The starting design is a 64-residue minibinder, modelled against glutamine cyclotransferase from Saccharophagus degradans. Every structure and outcome here is computed, so each verdict on binding is a model's prediction rather than a measurement.

Target sequence: MSKRPNLGYTLPIQKTPMPTQKPNTKHTTTSIIAAVSLALSLCITPYANAAKQLAFEVLKTLPHNSTTFTQGLLVAGDQLIESSGLYGKSFIASYNKETGEQTYKIPLPKRVFAEGLTRINDTLYLLTWKENKLLRFNATTREALTPLSYEGEGWGLTHTDNLFLMTDGSEHLYLRSQKDFRVLKKVKVHDQNKIYRFLNELEYAQGHLWLNVWQTNQILRVNYHTGEVTGILDLTSLQKQNGGNPKQAVLNGIAYDPEHNAYWVTGKYWPKRYLIKISTPVTQ

Starting design: EKLSDFFTKDEAKKLLEDQLKRLREINGTDDDNSEEAKEIIKTIKEGDPDEIGEKLQEANQTLR

Structure prediction before any mutation:
Amino acid sequence: MSKRPNLGYTLPIQKTPMPTQKPNTKHTTTSIIAAVSLALSLCITPYANAAKQLAFEVLKTLPHNSTTFTQGLLVAGDQLIESSGLYGKSFIASYNKETGEQTYKIPLPKRVFAEGLTRINDTLYLLTWKENKLLRFNATTREALTPLSYEGEGWGLTHTDNLFLMTDGSEHLYLRSQKDFRVLKKVKVHDQNKIYRFLNELEYAQGHLWLNVWQTNQILRVNYHTGEVTGILDLTSLQKQNGGNPKQAVLNGIAYDPEHNAYWVTGKYWPKRYLIKISTPVTQ
Amino acid sequence: EKLSDFFTKDEAKKLLEDQLKRLREINGTDDDNSEEAKEIIKTIKEGDPDEIGEKLQEANQTLR
Repeated sequence: MSKRPNLGYTLPIQKTPMPTQKPNTKHTTTSIIAAVSLALSLCITPYANAAKQLAFEVLKTLPHNSTTFTQGLLVAGDQLIESSGLYGKSFIASYNKETGEQTYKIPLPKRVFAEGLTRINDTLYLLTWKENKLLRFNATTREALTPLSYEGEGWGLTHTDNLFLMTDGSEHLYLRSQKDFRVLKKVKVHDQNKIYRFLNELEYAQGHLWLNVWQTNQILRVNYHTGEVTGILDLTSLQKQNGGNPKQAVLNGIAYDPEHNAYWVTGKYWPKRYLIKISTPVTQ
Repeated sequence: EKLSDFFTKDEAKKLLEDQLKRLREINGTDDDNSEEAKEIIKTIKEGDPDEIGEKLQEANQTLR
């Protein structure tokens, strides 16, 4: 049983149970079963960490402005809120999630490259790529608030009840304080021996962390406590509908929609947003 | 709008140098053998302000 870190404040960490427990099997049977049980024991250990191949179904689509350089995406009530990057062209915008109609836009300074965003209560938080600032806005009035500072690049941002979760394009997931944005813990995102780099946009929902990997068609499902990849979702079929080049029209943007119990996904320069239902094909 | 309207020549060079570092990370080597890396190096060394600004405009849209 692990102790919580004592970092000068107490953060309740949402405890996600380990993945499915193995079926209860009695091992008190005949010698033949004992030999088979030993062999199965030796074979089982590596598979405890293997990521599952996930499936999806498109429930609906919305138009997406094909000039949008999607960096962050979230659902707030009946709105999709999105950040768009590029120096000279960065903004935050909100859209009705049923109609796609833009309801507001926050233009950003020309020398700012917008990155991932998240919302906690009535505050929008926006990373910047190289400007070392976490910008903040009142989500209702849209007034700018005093920014926070951090070192290094900013790529993706989401939150749990008690943490920010941040990526910077490395193999690291940063667990940060919601009080002062300081780093509390770094974890490497991995699937057995494979380390995933270029970690990008992300969304925490339903006890899982969902991650884009920059310039790939994959979304990873991750345990943020350990960095273990527990599932892989391949969106190549959607990428093909949106220009087909994952290095230019990058798959990026993941937002949980509680109303539909499903996820909005999109990409840079994509002409569509997709509401997808994600499943684990356990019974195949 | 052109990024050269917002960034000085020296600021643009610094951003291009940072993008060259990113390319080395992507390629897993410091050799600068990609055509894109060679173009950035040439532009940093030899480019006038307009050429540097144009290369930054490309990097703005393709390397992130």

The binder's opening loop and the start of helix 1 lie against target Y87, K110 and R111. Along that helix, binder E11, D18 and R22 form salt bridges with target R111, K130 and E153, and binder I26 rests on target F198 and W214. In helix 3, binder N60 meets target L86 and Y87. The binder's terminal R64 sits among target F113, W129 and W155, pairing with E115 and hydrogen bonding to Q71 and N200.

Each step makes substitutions in the parent, the best design so far, and is judged against it.

What does E11L/N60Q/R64I do to the starting design?

Prediction: The modelled likelihood of binding is about the same, and the parent stays. Binder L11 trades the salt bridge with target R111 for packing on Y87, while Q60 adds target F113. Binder I64 keeps the aromatic contacts but loses arginine's side-chain bonds. The opening loop also rearranges, so gains and losses may cancel.

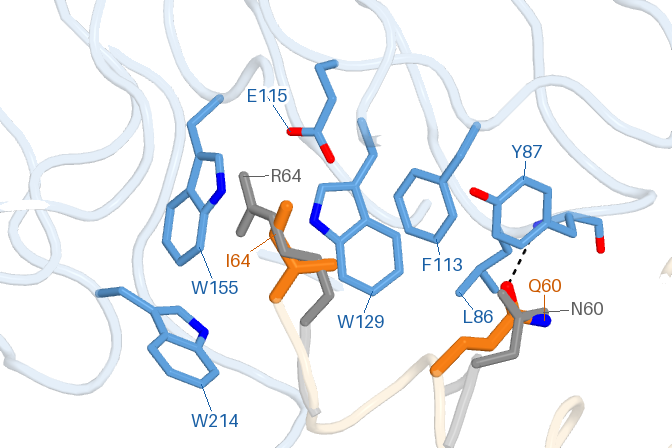
R64I and N60Q near target Y87, F113 and W129, with old side chains gray, new ones orange and target residues blue. Only one of the repeated predictions is pictured each time, with dashes for its possible hydrogen bonds; the text goes by what most predictions agree on, which may be fewer bonds.

How does E1N/L3A/F6R, in the opening loop, fare?

Prediction: By the model, it is far less likely to bind, and it has no reliable placement. In the parent, binder E1 pairs with target K110, L3 covers Y87, and F6 lies against K110. Losing an acid and two hydrophobic groups while adding positive charge plausibly suits this basic patch poorly.

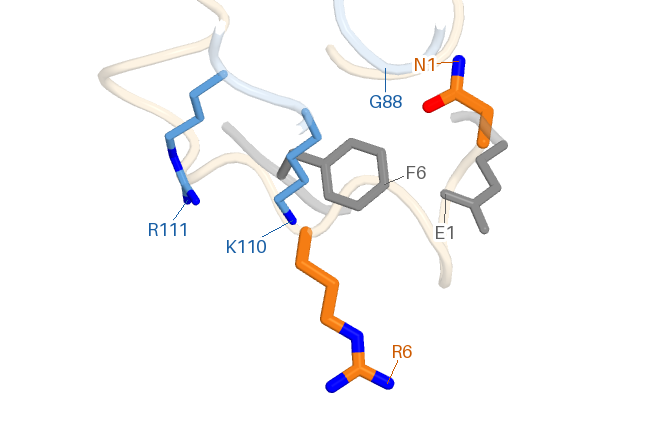
F6R and E1N beside target G88, K110 and R111.

What follows from I26V, in helix 1?

Prediction: The model finds this variant more likely to bind, and it becomes the parent. Valine, one carbon smaller, keeps the contact with target W214 and gives up F198. The contacts do not explain the gain.

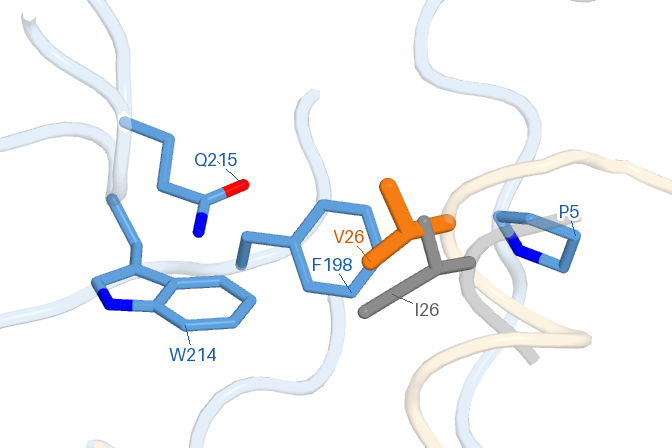
I26V beside target F198, W214 and Q215.

What about E11D, also in helix 1?

Prediction: Binding becomes far less likely in the model, which cannot place the binder with confidence. Aspartate keeps the charge but is shorter, so it may fall short of target R111 without offering the alternative packing that leucine found.

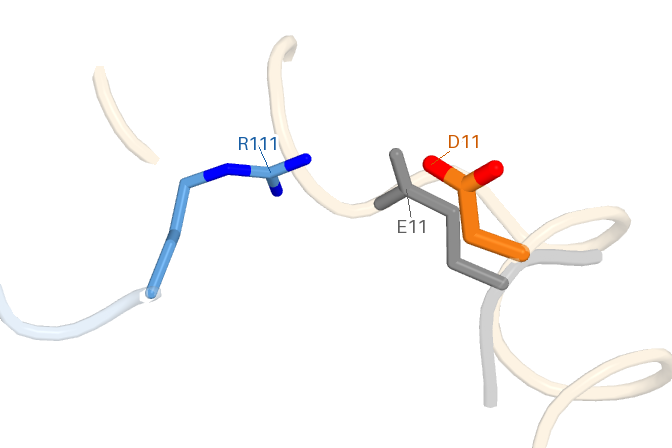
E11D near target R111, with the variant overlaid on the parent's pose.

How does E11N/L15Q/L63A, spanning helices 1 and 3, compare?

Prediction: This design is much less likely to bind, by the model, and sits differently. The parent's E11 pairs with target R111, its L15 lies on Y87 and K130, and its L63 on Y87, F113 and W129. All three replacements only graze the target, suggesting that charge pairing and hydrophobic cover help hold the original orientation.

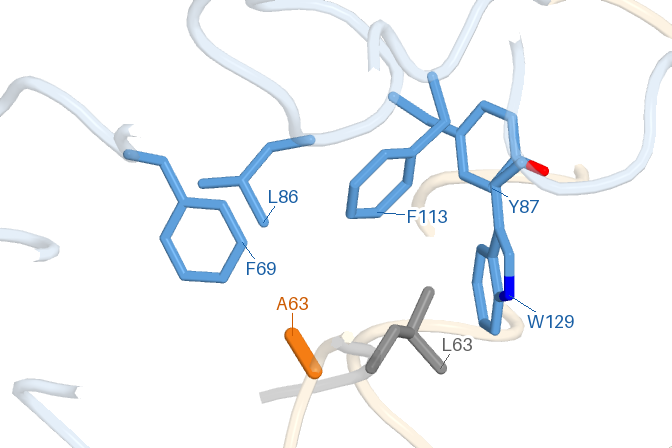
L63A with target L86, Y87, F113 and W129.

What happens with F6H/R22E/N60D?

Prediction: The model rates it far less likely to bind and gives no dependable pose. Binder R22 pairs with target E153 and lies on W155 and W214, so reversing its charge could bring repulsion. Binder F6 also becomes more polar beside target K110, and position 60 gains a charge beside L86, so the cause is not isolated.

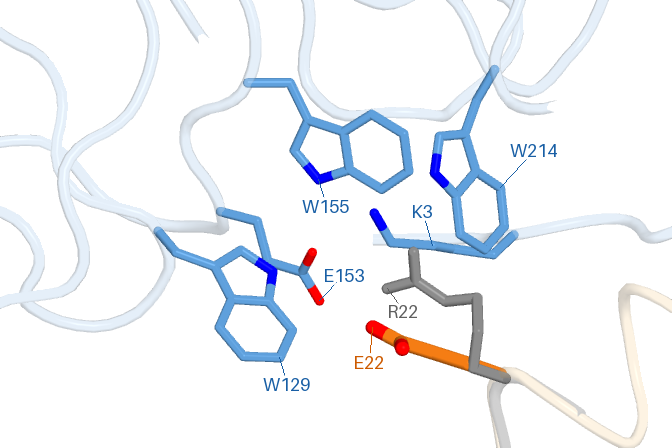
R22E near target E153, W155 and W214, overlaid on the parent's pose.

Where does E1Q/E11L/E25A leave the design?

Prediction: It is far less likely to bind, by the model, and its position is uncertain. Three acids go: binder E1 brushes target K110, E11 pairs with R111, and E25 touches P5. E11L was tolerated in the first step, so its effect may depend on the accompanying substitutions.

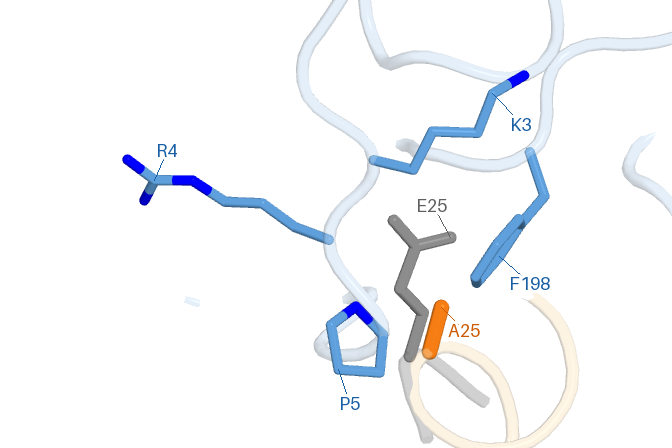
E25A near target P5 and F198, overlaid on the parent's pose.

What is the effect of R24I/E25P/L63Y?

Prediction: The computed likelihood of binding drops sharply, with no trustworthy pose. Binder R24 has no steady contact to lose. Proline at 25 could distort helix 1, and tyrosine may be too bulky where binder L63 fits against target Y87, F113 and W129.

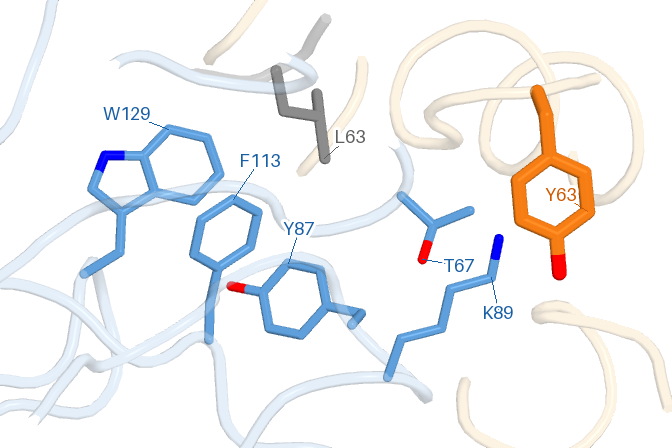
L63Y among target Y87, F113 and W129, overlaid on the parent's pose.

How does the model judge F7S/D18N/Q61R?

Prediction: Far less likely to bind, with no settled placement. Serine removes the binder ring that lies on target Y87 and R111, and asparagine removes the charge paired with K130. Arginine replaces the glutamine that hydrogen bonds to target Y269. Any of these could contribute.

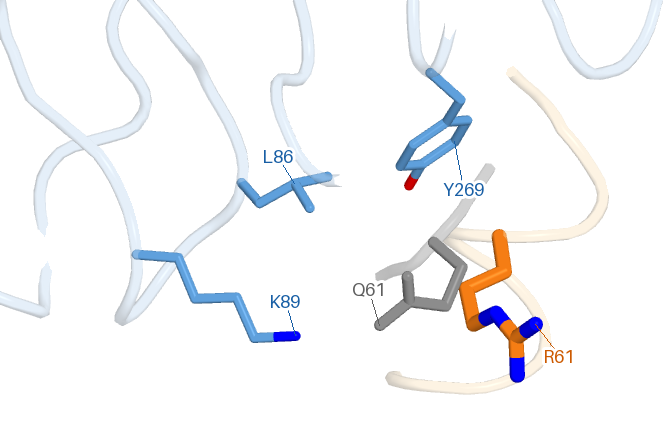
Q61R near target L86, K89 and Y269, overlaid on the parent's pose.

What does N60R do in helix 3?

Prediction: This substitution alone makes binding far less likely in the model and leaves the pose unresolved. Binder N60 tucks against target L86 and hydrogen bonds to the backbone of Y87. A long, charged side chain probably fits that space poorly.

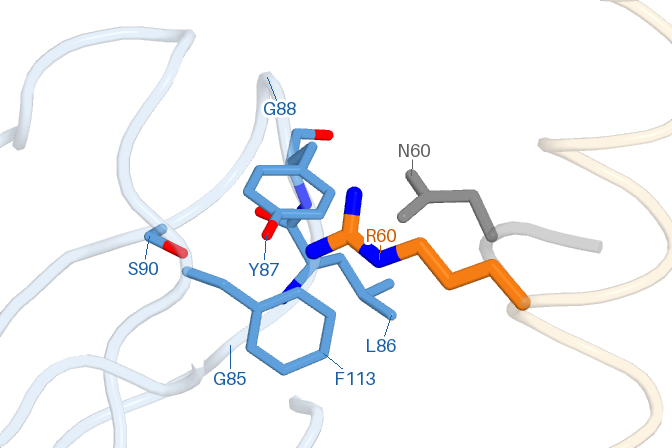
N60R near target L86, Y87 and F113, overlaid on the parent's pose.

What comes of V26I/G53A/N60L?

Prediction: The variant is more likely to bind, by the model, and is the new parent. Binder L60 exchanges the backbone hydrogen bond for packing on target Y87 and W129, while I26 stays on W214. Binder A53 makes no steady contact, though alanine generally stabilizes a helix better than glycine. Nearby, binder Q61 and T62 gain contacts with target Q248 and Q215, respectively. No single substitution can be credited.

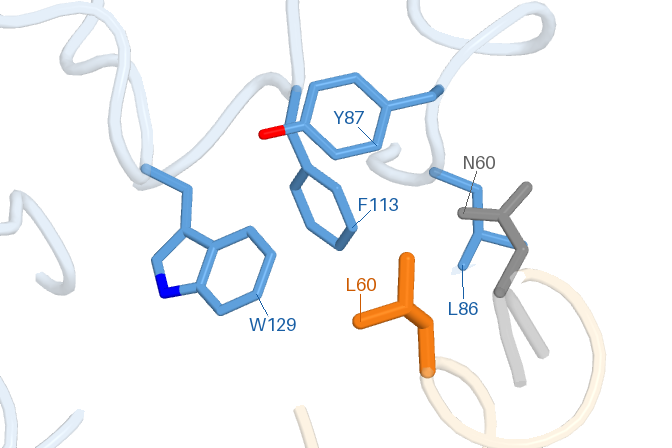
N60L among target L86, Y87, F113 and W129.

How does A12M/I26V/L60N compare with this parent?

Prediction: The model considers it less likely to bind, so the parent stands. Binder N60 touches target F113 in place of Y87 and W129, V26 meets F198 as well as W214, and M12 makes no steady contact. Binder F6, Q61 and T62 lose packing on target Y87, Q248 and K247, respectively, which may contribute.

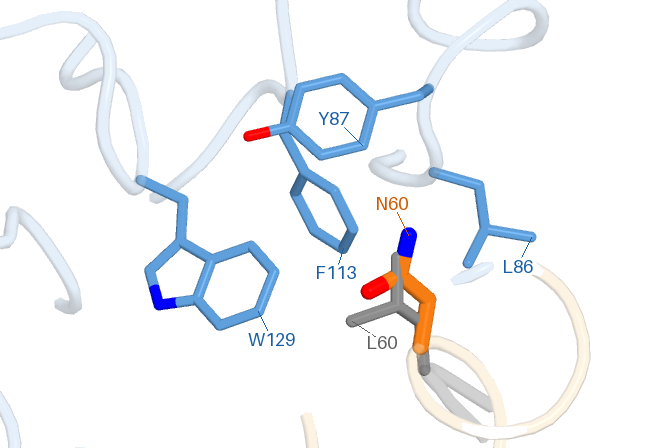
L60N with target Y87, F113 and W129.

What about I40M, in helix 2?

Prediction: The modelled chance of binding is essentially unchanged, and the parent is kept. Neither side chain makes steady contact with the target, and both are hydrophobic and similar in size.

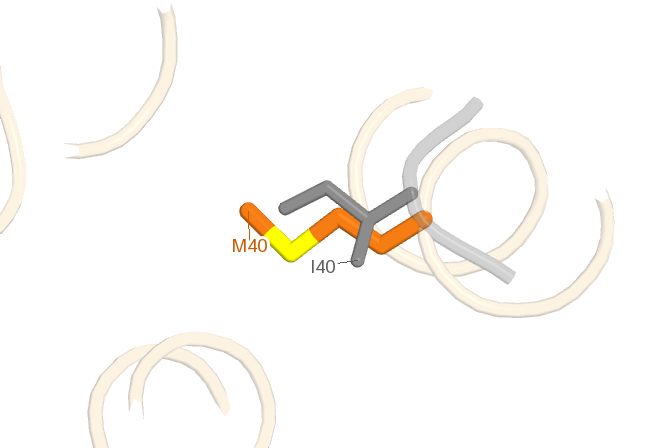
I40M, with no target residue near enough to be drawn.

What results from R22M/E25Y/R64V?

Prediction: Binding is less likely, by the model. Binder M22 lies on target F198 and W214 but cannot pair with E153, and Y25 turns a salt bridge with target R197 into a hydrogen bond. Binder V64 keeps target F113 and W129 but loses Q71, E115, W155 and N200. The lost charge pairs probably matter together, since replacing R64 was tolerated in the first step.

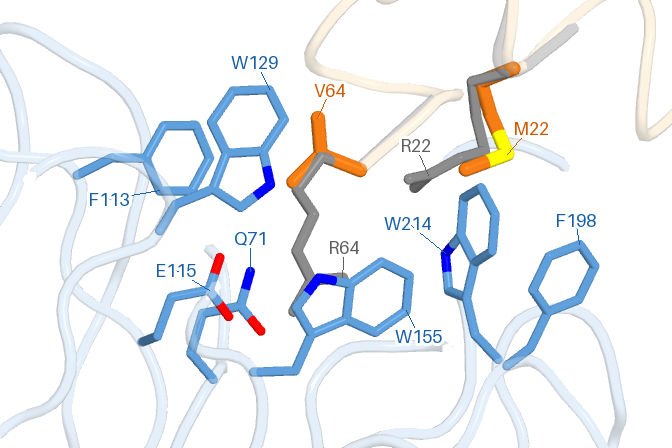
R64V and R22M with target E115, W129, W155 and W214.

How does E1M/F7Y/Q57D fare?

Prediction: In the model it is much less likely to bind and finds no convincing pose. Binder M1 cannot form the salt bridge with target K110, and Y7 adds a hydroxyl to a ring that lies on Y87 and R111. Binder Q57 only skims target K89. The contacts do not single out a cause.

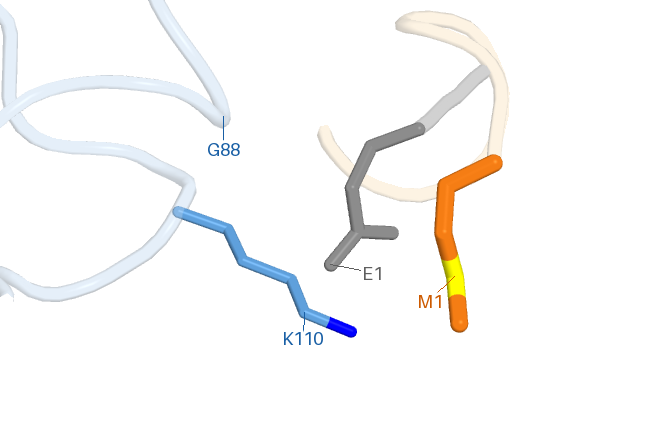
E1M near target G88 and K110, overlaid on the parent's pose.

What does I26V/I40M/L60N give?

Prediction: A design more likely to bind, by the model, which takes over as parent. Binder V26 stays on target W214, N60 lies on F113 and W129, and M40 has no steady contact. I26V and L60N fared worse alongside A12M, and I40M alone was neutral. The result seems to depend on the combination, in a way the contacts leave unexplained.

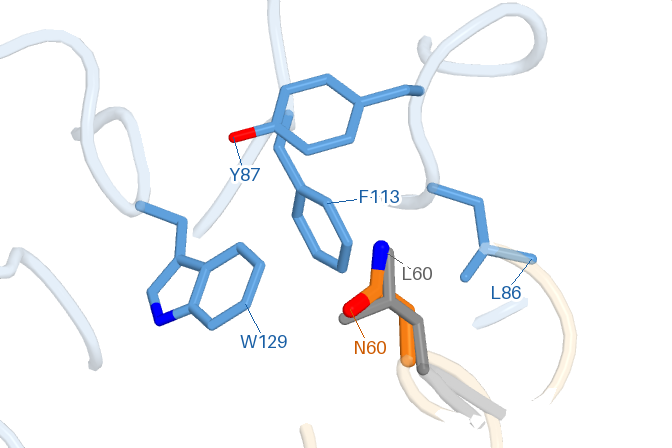
L60N beside target L86, Y87, F113 and W129.

What happens with E1Q/E11N/R64Y?

Prediction: The model makes binding far less likely, with no reliable pose, and the parent remains. Binder E1 only brushes the target, but N11 cannot form the salt bridge with R111. A rigid tyrosine at 64 cannot pair with target E115 and may crowd the surrounding rings.

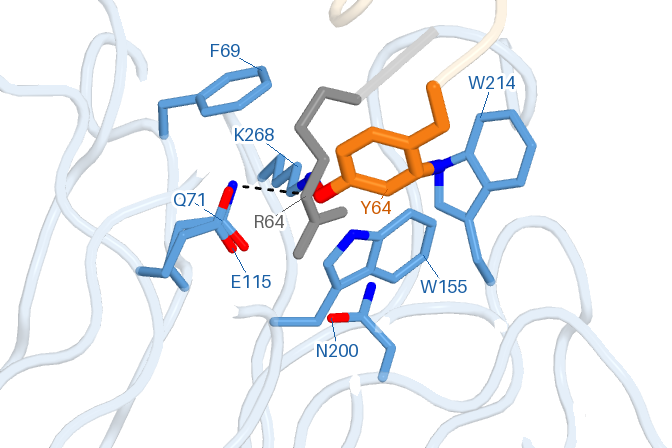
R64Y among target Q71, E115, W155 and N200.

The best design overall comes from the I26V/I40M/L60N step and differs from the start by I26V/I40M/G53A. By the model it is far more likely to bind than the start, and its interface is confidently predicted.

Final design: EKLSDFFTKDEAKKLLEDQLKRLREVNGTDDDNSEEAKEMIKTIKEGDPDEIAEKLQEANQTLR

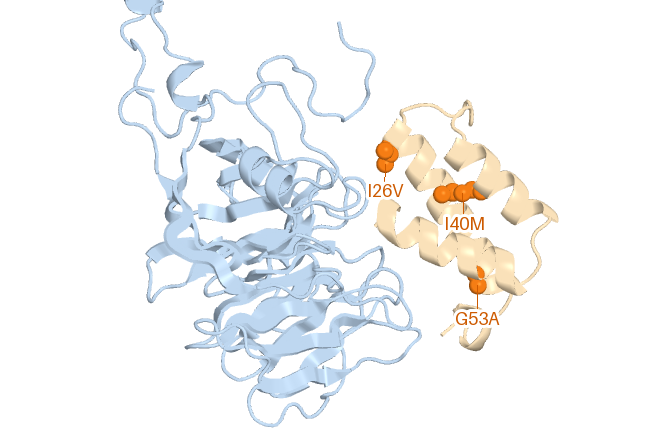
The whole final complex, with the target pale blue, the binder pale orange and side chains that differ from the start as orange spheres.

For this target, the predictions favor hydrophobic side chains at binder positions 3, 6 and 7, around target Y87, K110 and R111. They favor matched charges along helix 1: binder E11 with target R111, D18 with K130, R22 with E153, and E25 with R197. Valine or isoleucine suits position 26, against target W214.

In helix 3, they favor an uncharged residue such as asparagine or leucine at 60, glutamine at 61 by target Y269, and leucine at 63. Arginine at 64 complements both target E115 and the aromatic rings around it, although isoleucine was tolerated in one combination.

The clearest things to avoid are aspartate at 11 and arginine at 60, each tested alone. Evidence from combined substitutions also argues against a more polar opening loop, proline in helix 1, charge reversal at 22, and removing several salt bridges at once.